User: How does this starting nanobody sit on its target, the cell wall assembly regulator SMI1 from Kribbella?

Target: MMDLNSFLVAYRSWLRGIVPGLDGAFRGPAEDAALDRYEDAVGAELPGELGQLWRIHDGEAGPEPSGGTIGGLVFLGVERSLSEWAMWSSIRAETSDADLQALSTFSESVPAEAVQSEYSAAGWLPILKESMEANYLGPDLAPGPGGVPGQVINFGRDEDRKVVISRSMSDLLGFLTSEAERGEFVVSSVHPGGQPVLAHRRGRLISVLCDLAESRGPLA

Nanobody: QVQLQESGGGLVQAGGSLRLSCAASGHTLILKTMGWFRQAPGKEREFVGAIHGSGTSTSYADSVKDRFTISRDNAKNTVYLEMNNLKPEDTAVYYCAAGFSRYGFARDEEEYQYWGQGTQVTVSS

Folding the sequences together gives this model.
């Protein structure tokens, strides 16, 4: 059985052959103190494999726009993930209950009742982000009755239809490594200044993953 | 708090053009649809057009179709109404509005949670 480190080594080996500059953006390990601060801020223990992931790489370096080290998505380190989480916490705190409820009426869960019917929830941890957007993949710490804590879902500004994409971040990374090895990612140059961008050949990665998980069940 | 501020109104001769702007501030990520309404003296406020999502889906009232164009600059959180071939009938106070639904083409005022104060457009013959 491959562990998180093995998946990342394999993925980065592939990435180095395709976009060496993007491979160089992976940061070193997060410190235990940073993980402790994250848990204190969000008010929950991290899923064990998320802590393992960040102790291997504390996200990717550099500002957005980014080519996105993980399948074209920005890999958020501890501080950047917390910053995104805090922004959404601020939105929830400063938006009226009536408006939040109205926004939440558009939320859907796939499978049914696996994800809470909320526009935004404190238990959704932003780990992979679309560059220059507010749409994410990450663990769900407080799922609905049909879900499992630590399940990876899509969420954010435009992600009304929430899908259980994988049972864990490890399964997601294993799946993405398999996709990379099958040639499902391509390089394009879409940002100003010609910075290489990694993209899925079938389109928007979050949508592709949602479609696959709806068809096959959680990806691994 | 979300706030909307219109600008760009004024006096213009029939056949002319004018560009209105609507700048959004505050927690603007909750704003999924931006729209324009107008109210002529003595008339009810009416839908002009809307732009949804990331800025590629638009809808317009029949009376302004092909003359008015809505566009969005997400980096500036600003929506524009470009009005061409203006007619005296276009004279009104133009209001920017913002709502939470990205589905459908929200033509009813009730679908919009936030409103600007309006900007006057006067088209002289």
């Amino acid at each position: 059985m491959m562990d998180l480190n093995s998946f990342l080594v394999a993925y980065r080996s592939w990435l180095r052959g395709i976009v060496p500059g993007l491979d160089g953006a992976f940061r070193g390990p997060a410190e235990d103190a940073a993980l402790d601060r994250y848990e204190d801020a969000v008010g929950a223990e991290l899923p064990g494999e998320l802590g393992q992931l960040w102790r291997i790489h504390d996200g990717e370096a550099g500002p957005e726009p980014s080519g996105g080290t993980i399948g074209g998505l920005v890999f958020l380190g501890v501080e950047r993930s917390l910053s995104e989480w805090a922004m959404w916490s601020s939105i929830r705190a400063e938006t009226s209950d009536a408006d939040l409820q109205a926004l939440s009426t558009f939320s859907e869960s796939v499978p049914a009742e696996a994800v809470q019917s909320e526009y935004s929830a404190a238990g959704w941890l932003p780990i992979l982000k679309e560059s220059m957007e507010a749409n994410y993949l990450g663990p769900d710490l407080a799922p609905g009755p049909g879900g499992v804590p630590g399940q990876v879902i899509n969420f954010g500004r435009d992600e009304d239809r929430k899908v259980v994409i994988s049972r864990s971040m490890s399964d997601l990374l294993g799946f993405l490594t398999s996709e990379a090895e099958r040639g499902e990612f391509v390089v394009s140059s879409v940002h100003p200044g010609g910075q290489p961008v990694l993209a899925h050949r079938r389109g928007r990665l979050i949508s592709v993953l949602c479609d696959l998980a709806e068809s096959r069940g959680p990806l691994a | 708090q979300v706030q909307l501020q219109e600008s760009g109104g004024g006096l213009v001769q029939a056949g002319g053009s004018l560009r209105l702007s609507c700048a959004a501030s505050g927690h603007t990520l909750i704003l999924k649809t931006m729209g324009w309404f107008r109210q002529a003296p003595g008339k009810e406020r009416e839908f002009v057009g809307a732009i949804h999502g990331s800025g590629t889906s638009t809808s317009y009232a029949d009376s302004v179709k092909d003359r008015f164009t809505i566009s969005r600059d997400n980096a500036k959180n600003t929506v524009y109404l470009e009005m061409n071939n203006l007619k005296p009938e276009d004279t009104a106070v133009y209001y920017c509005a913002a709502g939470f639904s990205r589905y459908g083409f929200a033509r009813d005022e009730e679908e919009y949670q936030y409103w600007g104060q309006g900007t006057q457009v006067t088209v002289s013959s």

Expert: All structures and binding effects here are computed, not measured, and numbering is sequential along each chain. In CDR1, His27 hydrogen-bonds to target Ser90 and Glu94, while Leu29 and Ile30 meet largely hydrophobic patches. Binder Lys32 and CDR3's Arg102 form salt bridges with target Asp160. Also in CDR3, Phe100 rests against the helix carrying target Leu103.

User: Would K32N/S101M/R102H/Y114K change how the nanobody binds?

Expert: Yes, it is predicted to bind far more weakly. The substitutions remove the salt bridges to target Asp160 and binder Tyr114's hydrogen bond to target Asp99. The mutant has no reliable placement, and no single substitution can be blamed.

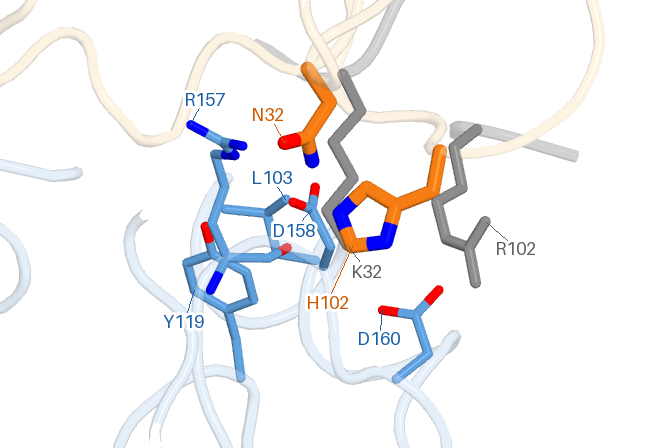
K32N and R102H near target Arg157 and Asp160, with old side chains gray, new ones orange and target residues blue. The close-ups each come from a single predicted structure, whose polar contacts are dashed; only those that persist from model to model count as bonds in the text.

User: Does K32R alone hurt or help?

Expert: It hurts badly in the prediction, leaving the binding position uncertain. Arginine keeps the charge that pairs with target Asp160, so the contacts offer no clear explanation.

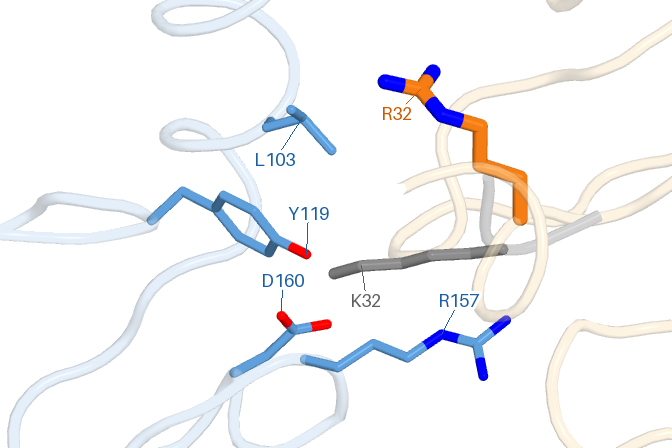
K32R laid onto the earlier pose, with target Tyr119, Arg157 and Asp160.

User: Is L29T likely to make it stickier?

Expert: No, it is predicted to be less sticky. Leucine nestles among target Met87, Trp88, Ile91, Ala134 and Arg157, and its backbone hydrogen-bonds to Tyr119 and Arg157. Threonine keeps only the packing against Trp88 and Ile91, probably being too short and polar to fill the pocket.

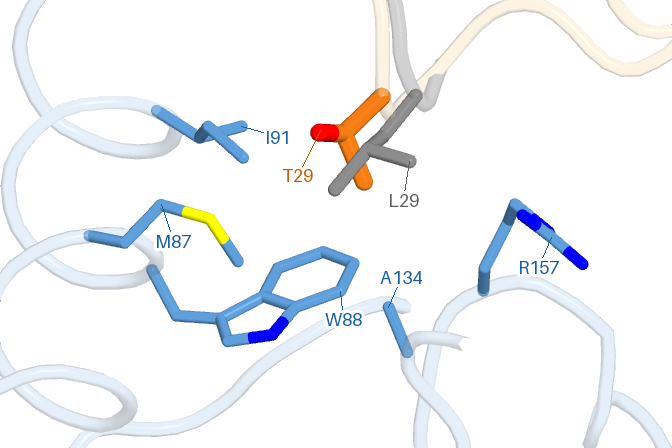
L29T among target Met87, Trp88, Ile91, Ala134 and Arg157.

User: Would R102N bind any differently?

Expert: Yes, more strongly by prediction, and it becomes the current lead. A hydrogen bond replaces the salt bridge to target Asp160. With binder Lys32 already pairing with that aspartate, a long, flexible arginine may cost more to hold still than it contributes.

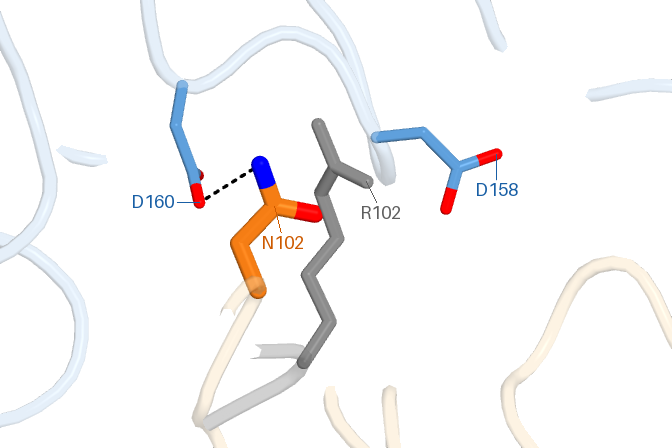
R102N beside target Asp158 and Asp160.

User: Does adding G53L help or hurt?

Expert: It is predicted to help, so the current lead now carries G53L/R102N. This CDR2 position only grazes target Arg157 with either residue. However, binder Leu29 gains packing against Arg157 and Lys32 gains a hydrogen bond to its backbone, suggesting that leucine acts indirectly by settling CDR1.

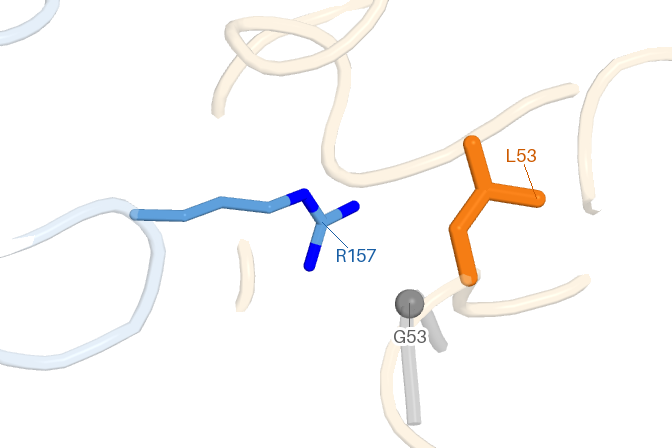
G53L near target Arg157.

User: Should I30R be stickier than the current lead?

Expert: No, it is expected to be far less sticky. Isoleucine lies against target Leu103, whereas the mutant finds no dependable binding position. A charged side chain probably suits this greasy spot poorly.

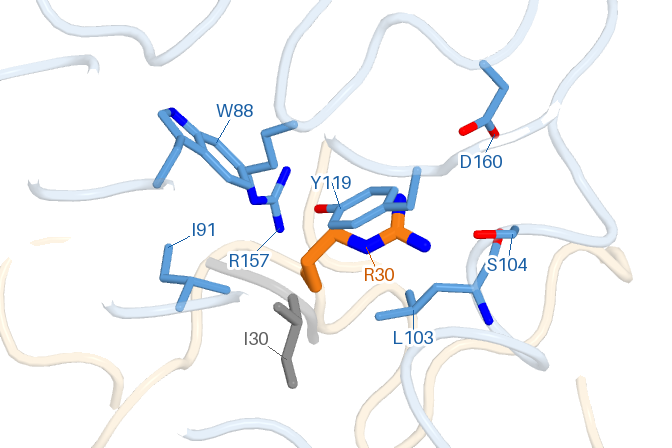
I30R laid onto the earlier pose, with target Trp88, Ile91, Leu103 and Tyr119.

User: Would Y103N, in CDR3, alter binding?

Expert: No, predicted binding is essentially unchanged, and the current lead stays. Tyrosine lies against target Phe106 and Asp160 and hydrogen-bonds to the latter, while asparagine merely brushes Phe106. Binder Leu29 and Ile30 gain contacts with target Tyr119, which may compensate.

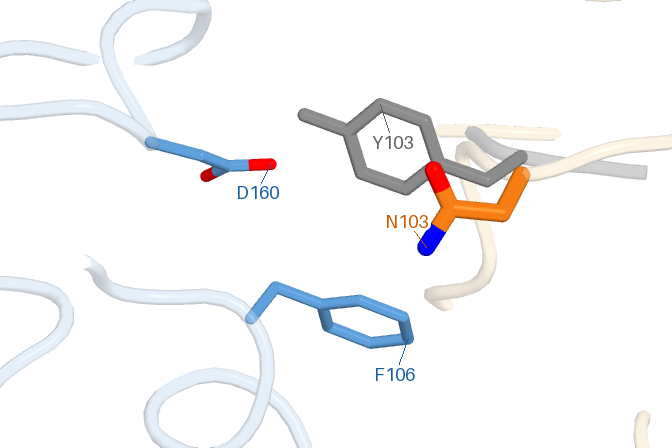
Y103N beside target Phe106 and Asp160.

User: Does L31I hurt or help?

Expert: Neither, according to the prediction, so it is not kept. Both residues hydrogen-bond to target Arg157 through their backbone, which may explain the tolerance. Other changes, including a salt bridge from framework Lys76 to target Glu133, bring no net gain.

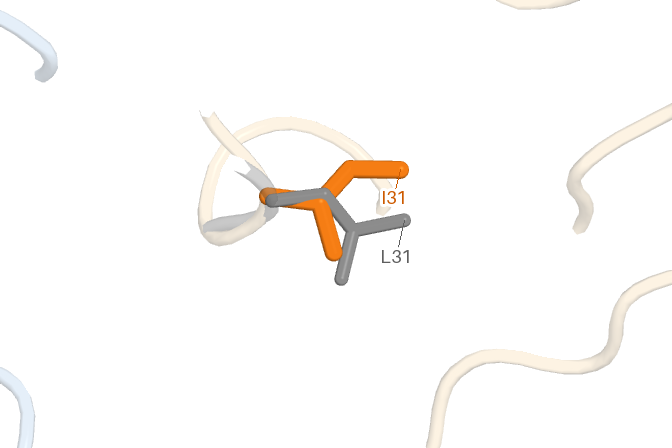
L31I, with no target residue near enough to draw.

User: Is L29R likely to add stickiness?

Expert: No, the mutant is predicted to be much less sticky. Arginine forms a salt bridge with target Glu84 and still touches Met87 and Ala134, but gives up Trp88, Ile91 and Arg157. Binder Lys32 also loses its bond to the backbone of target Arg157. A new charge pair apparently cannot replace a well-filled hydrophobic pocket.

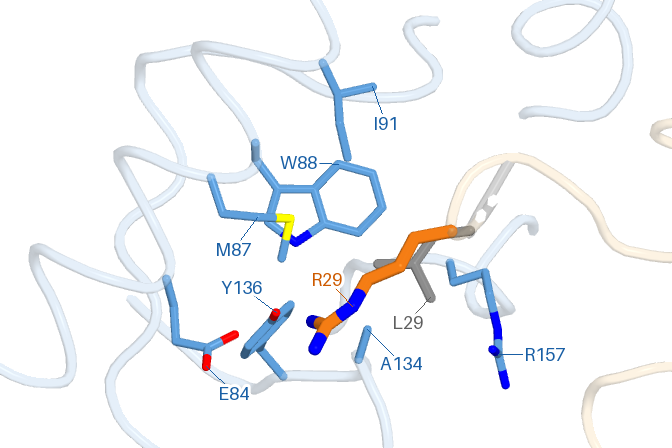
L29R with target Glu84, Met87, Trp88, Ile91 and Arg157.

User: Would K32R/G55S/N102P/G104A bind differently from the current lead?

Expert: Yes, it is predicted to bind more strongly, and these substitutions all carry forward. Asn102 has no persistent target contact in the preceding design, whereas proline rests against target Phe106 and may stiffen CDR3. Arg32 keeps lysine's bonds to target Asp160 and the Arg157 backbone. Binder Ser55 and Ala104 make no lasting contact, while Lys76 pairs with target Glu133. No single substitution can take the credit, but K32R, so damaging in the starting design, is evidently acceptable in this setting.

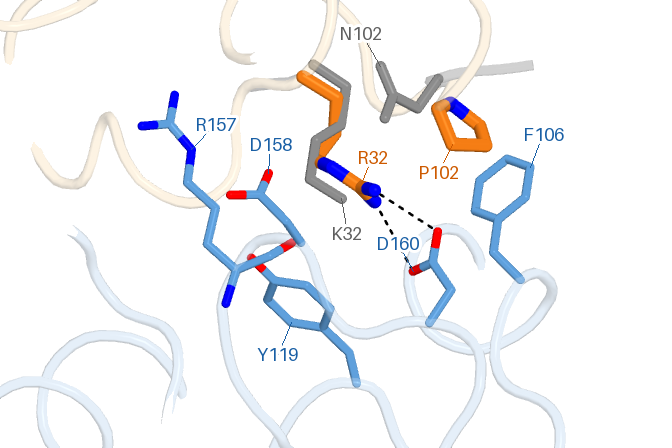
K32R and N102P with target Phe106, Arg157 and Asp160.

User: Does P102R, restoring the original arginine, help or hurt?

Expert: It hurts predicted binding. Arginine still touches target Phe106, hydrogen-bonds to its backbone, and adds salt bridges to Glu108 and Asp160. Yet binder Arg32 loses its bond to the backbone of target Arg157. Crowding positive charges around Asp160 may disturb CDR1, which would also fit the earlier gain from R102N.

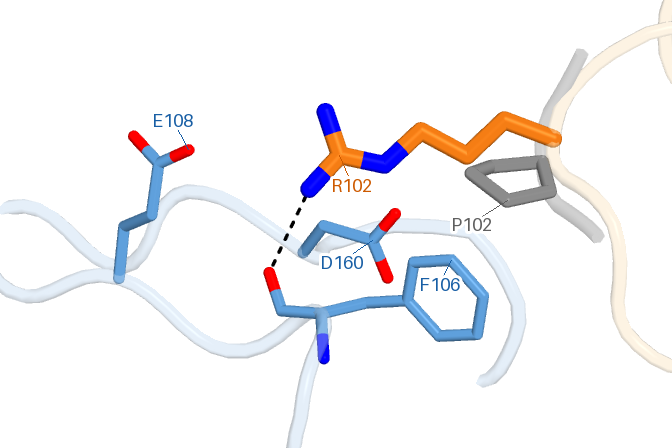
P102R with target Phe106, Glu108 and Asp160.

User: Is L29Q/L31W/F100M/S101E likely to be stickier?

Expert: No, it is predicted to be far less sticky, and the nanobody shifts on the target. Gln29 keeps a backbone bond to target Arg157 but none of leucine's packing, and Trp31 only skims Arg157. Met100 retains target Leu103 but loses Asp99 and Ala102, while Glu101 leans on target Phe106. Binder Ile30 moves from target Leu103 to Trp88 and Ile91. Lost hydrophobic anchoring is a plausible cause, though the effects cannot be separated.

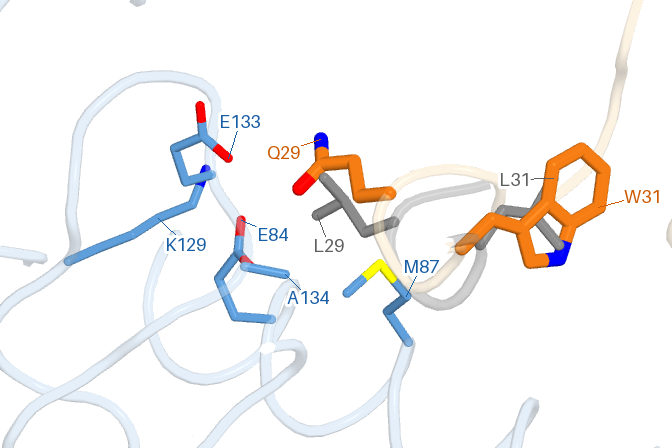
L29Q and L31W, with the old binder laid onto the new pose, near target Met87, Glu133 and Ala134.

User: Would I30V/L31I/R32L/Y114W change binding?

Expert: Yes, predicted binding is far weaker, with no trustworthy arrangement of the complex. Leu32 cannot form a salt bridge with target Asp160, valine offers less surface to target Leu103, and tryptophan lacks tyrosine's hydroxyl for bonding to target Asp99. Any of these could contribute.

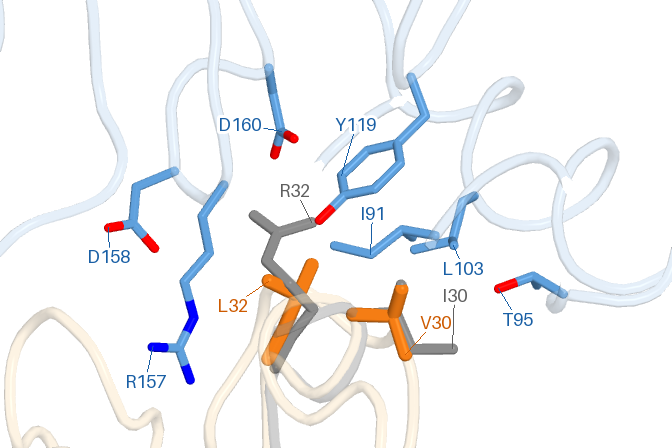
I30V and R32L with target Leu103, Arg157 and Asp160.

User: Does L29R/S54K/S101T/Y114I hurt or help?

Expert: It is predicted to hurt severely, and the mutant cannot be placed with confidence. L29R is already damaging alone. Binder Ser54 and Tyr114, which hydrogen-bond to target Asp158 and Asp99 respectively, are also replaced, but their share is unknown.

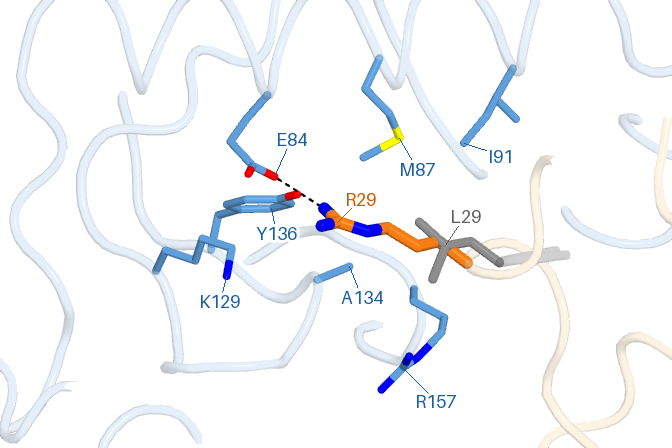
L29R near target Glu84, Met87, Ile91 and Arg157.

User: Which design comes out best?

Expert: The one carrying K32R/G53L/G55S/R102P/G104A relative to the start. It has a confidently modelled interface and is predicted to bind far better.

Final design: QVQLQESGGGLVQAGGSLRLSCAASGHTLILRTMGWFRQAPGKEREFVGAIHLSSTSTSYADSVKDRFTISRDNAKNTVYLEMNNLKPEDTAVYYCAAGFSPYAFARDEEEYQYWGQGTQVTVSS

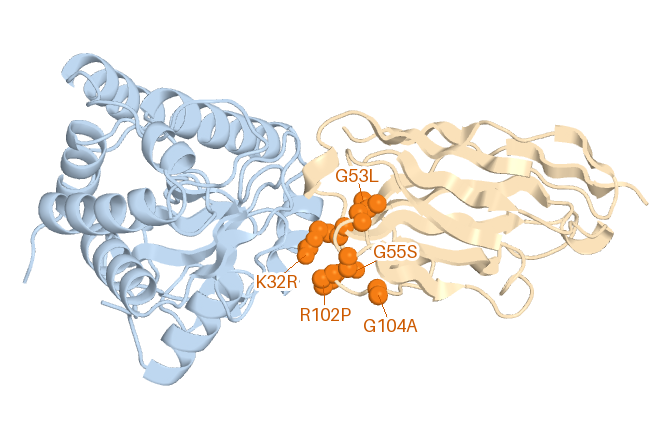
The whole final complex, with the target pale blue, the binder pale orange and side chains differing from the start as orange spheres.

User: What does this target want from a binder?

Expert: The predictions favor a hydrophobic CDR1 anchor, with Leu29 in the pocket around target Met87, Trp88 and Ile91, and Ile30 against target Leu103. They favor a positive residue at binder position 32 facing target Asp160, with lysine or arginine depending on context. The best design also keeps binder His27, Ser54, Phe100 and Tyr114 in contact, though none is tested alone.

Leucine is preferred to glycine at binder position 53, and asparagine or proline to arginine at 102. Positions 31 and 103 show some tolerance. The predictions argue against polar or charged residues at 29, arginine at 30, and salt bridges gained at the expense of CDR1's packing or its bonds to target Arg157.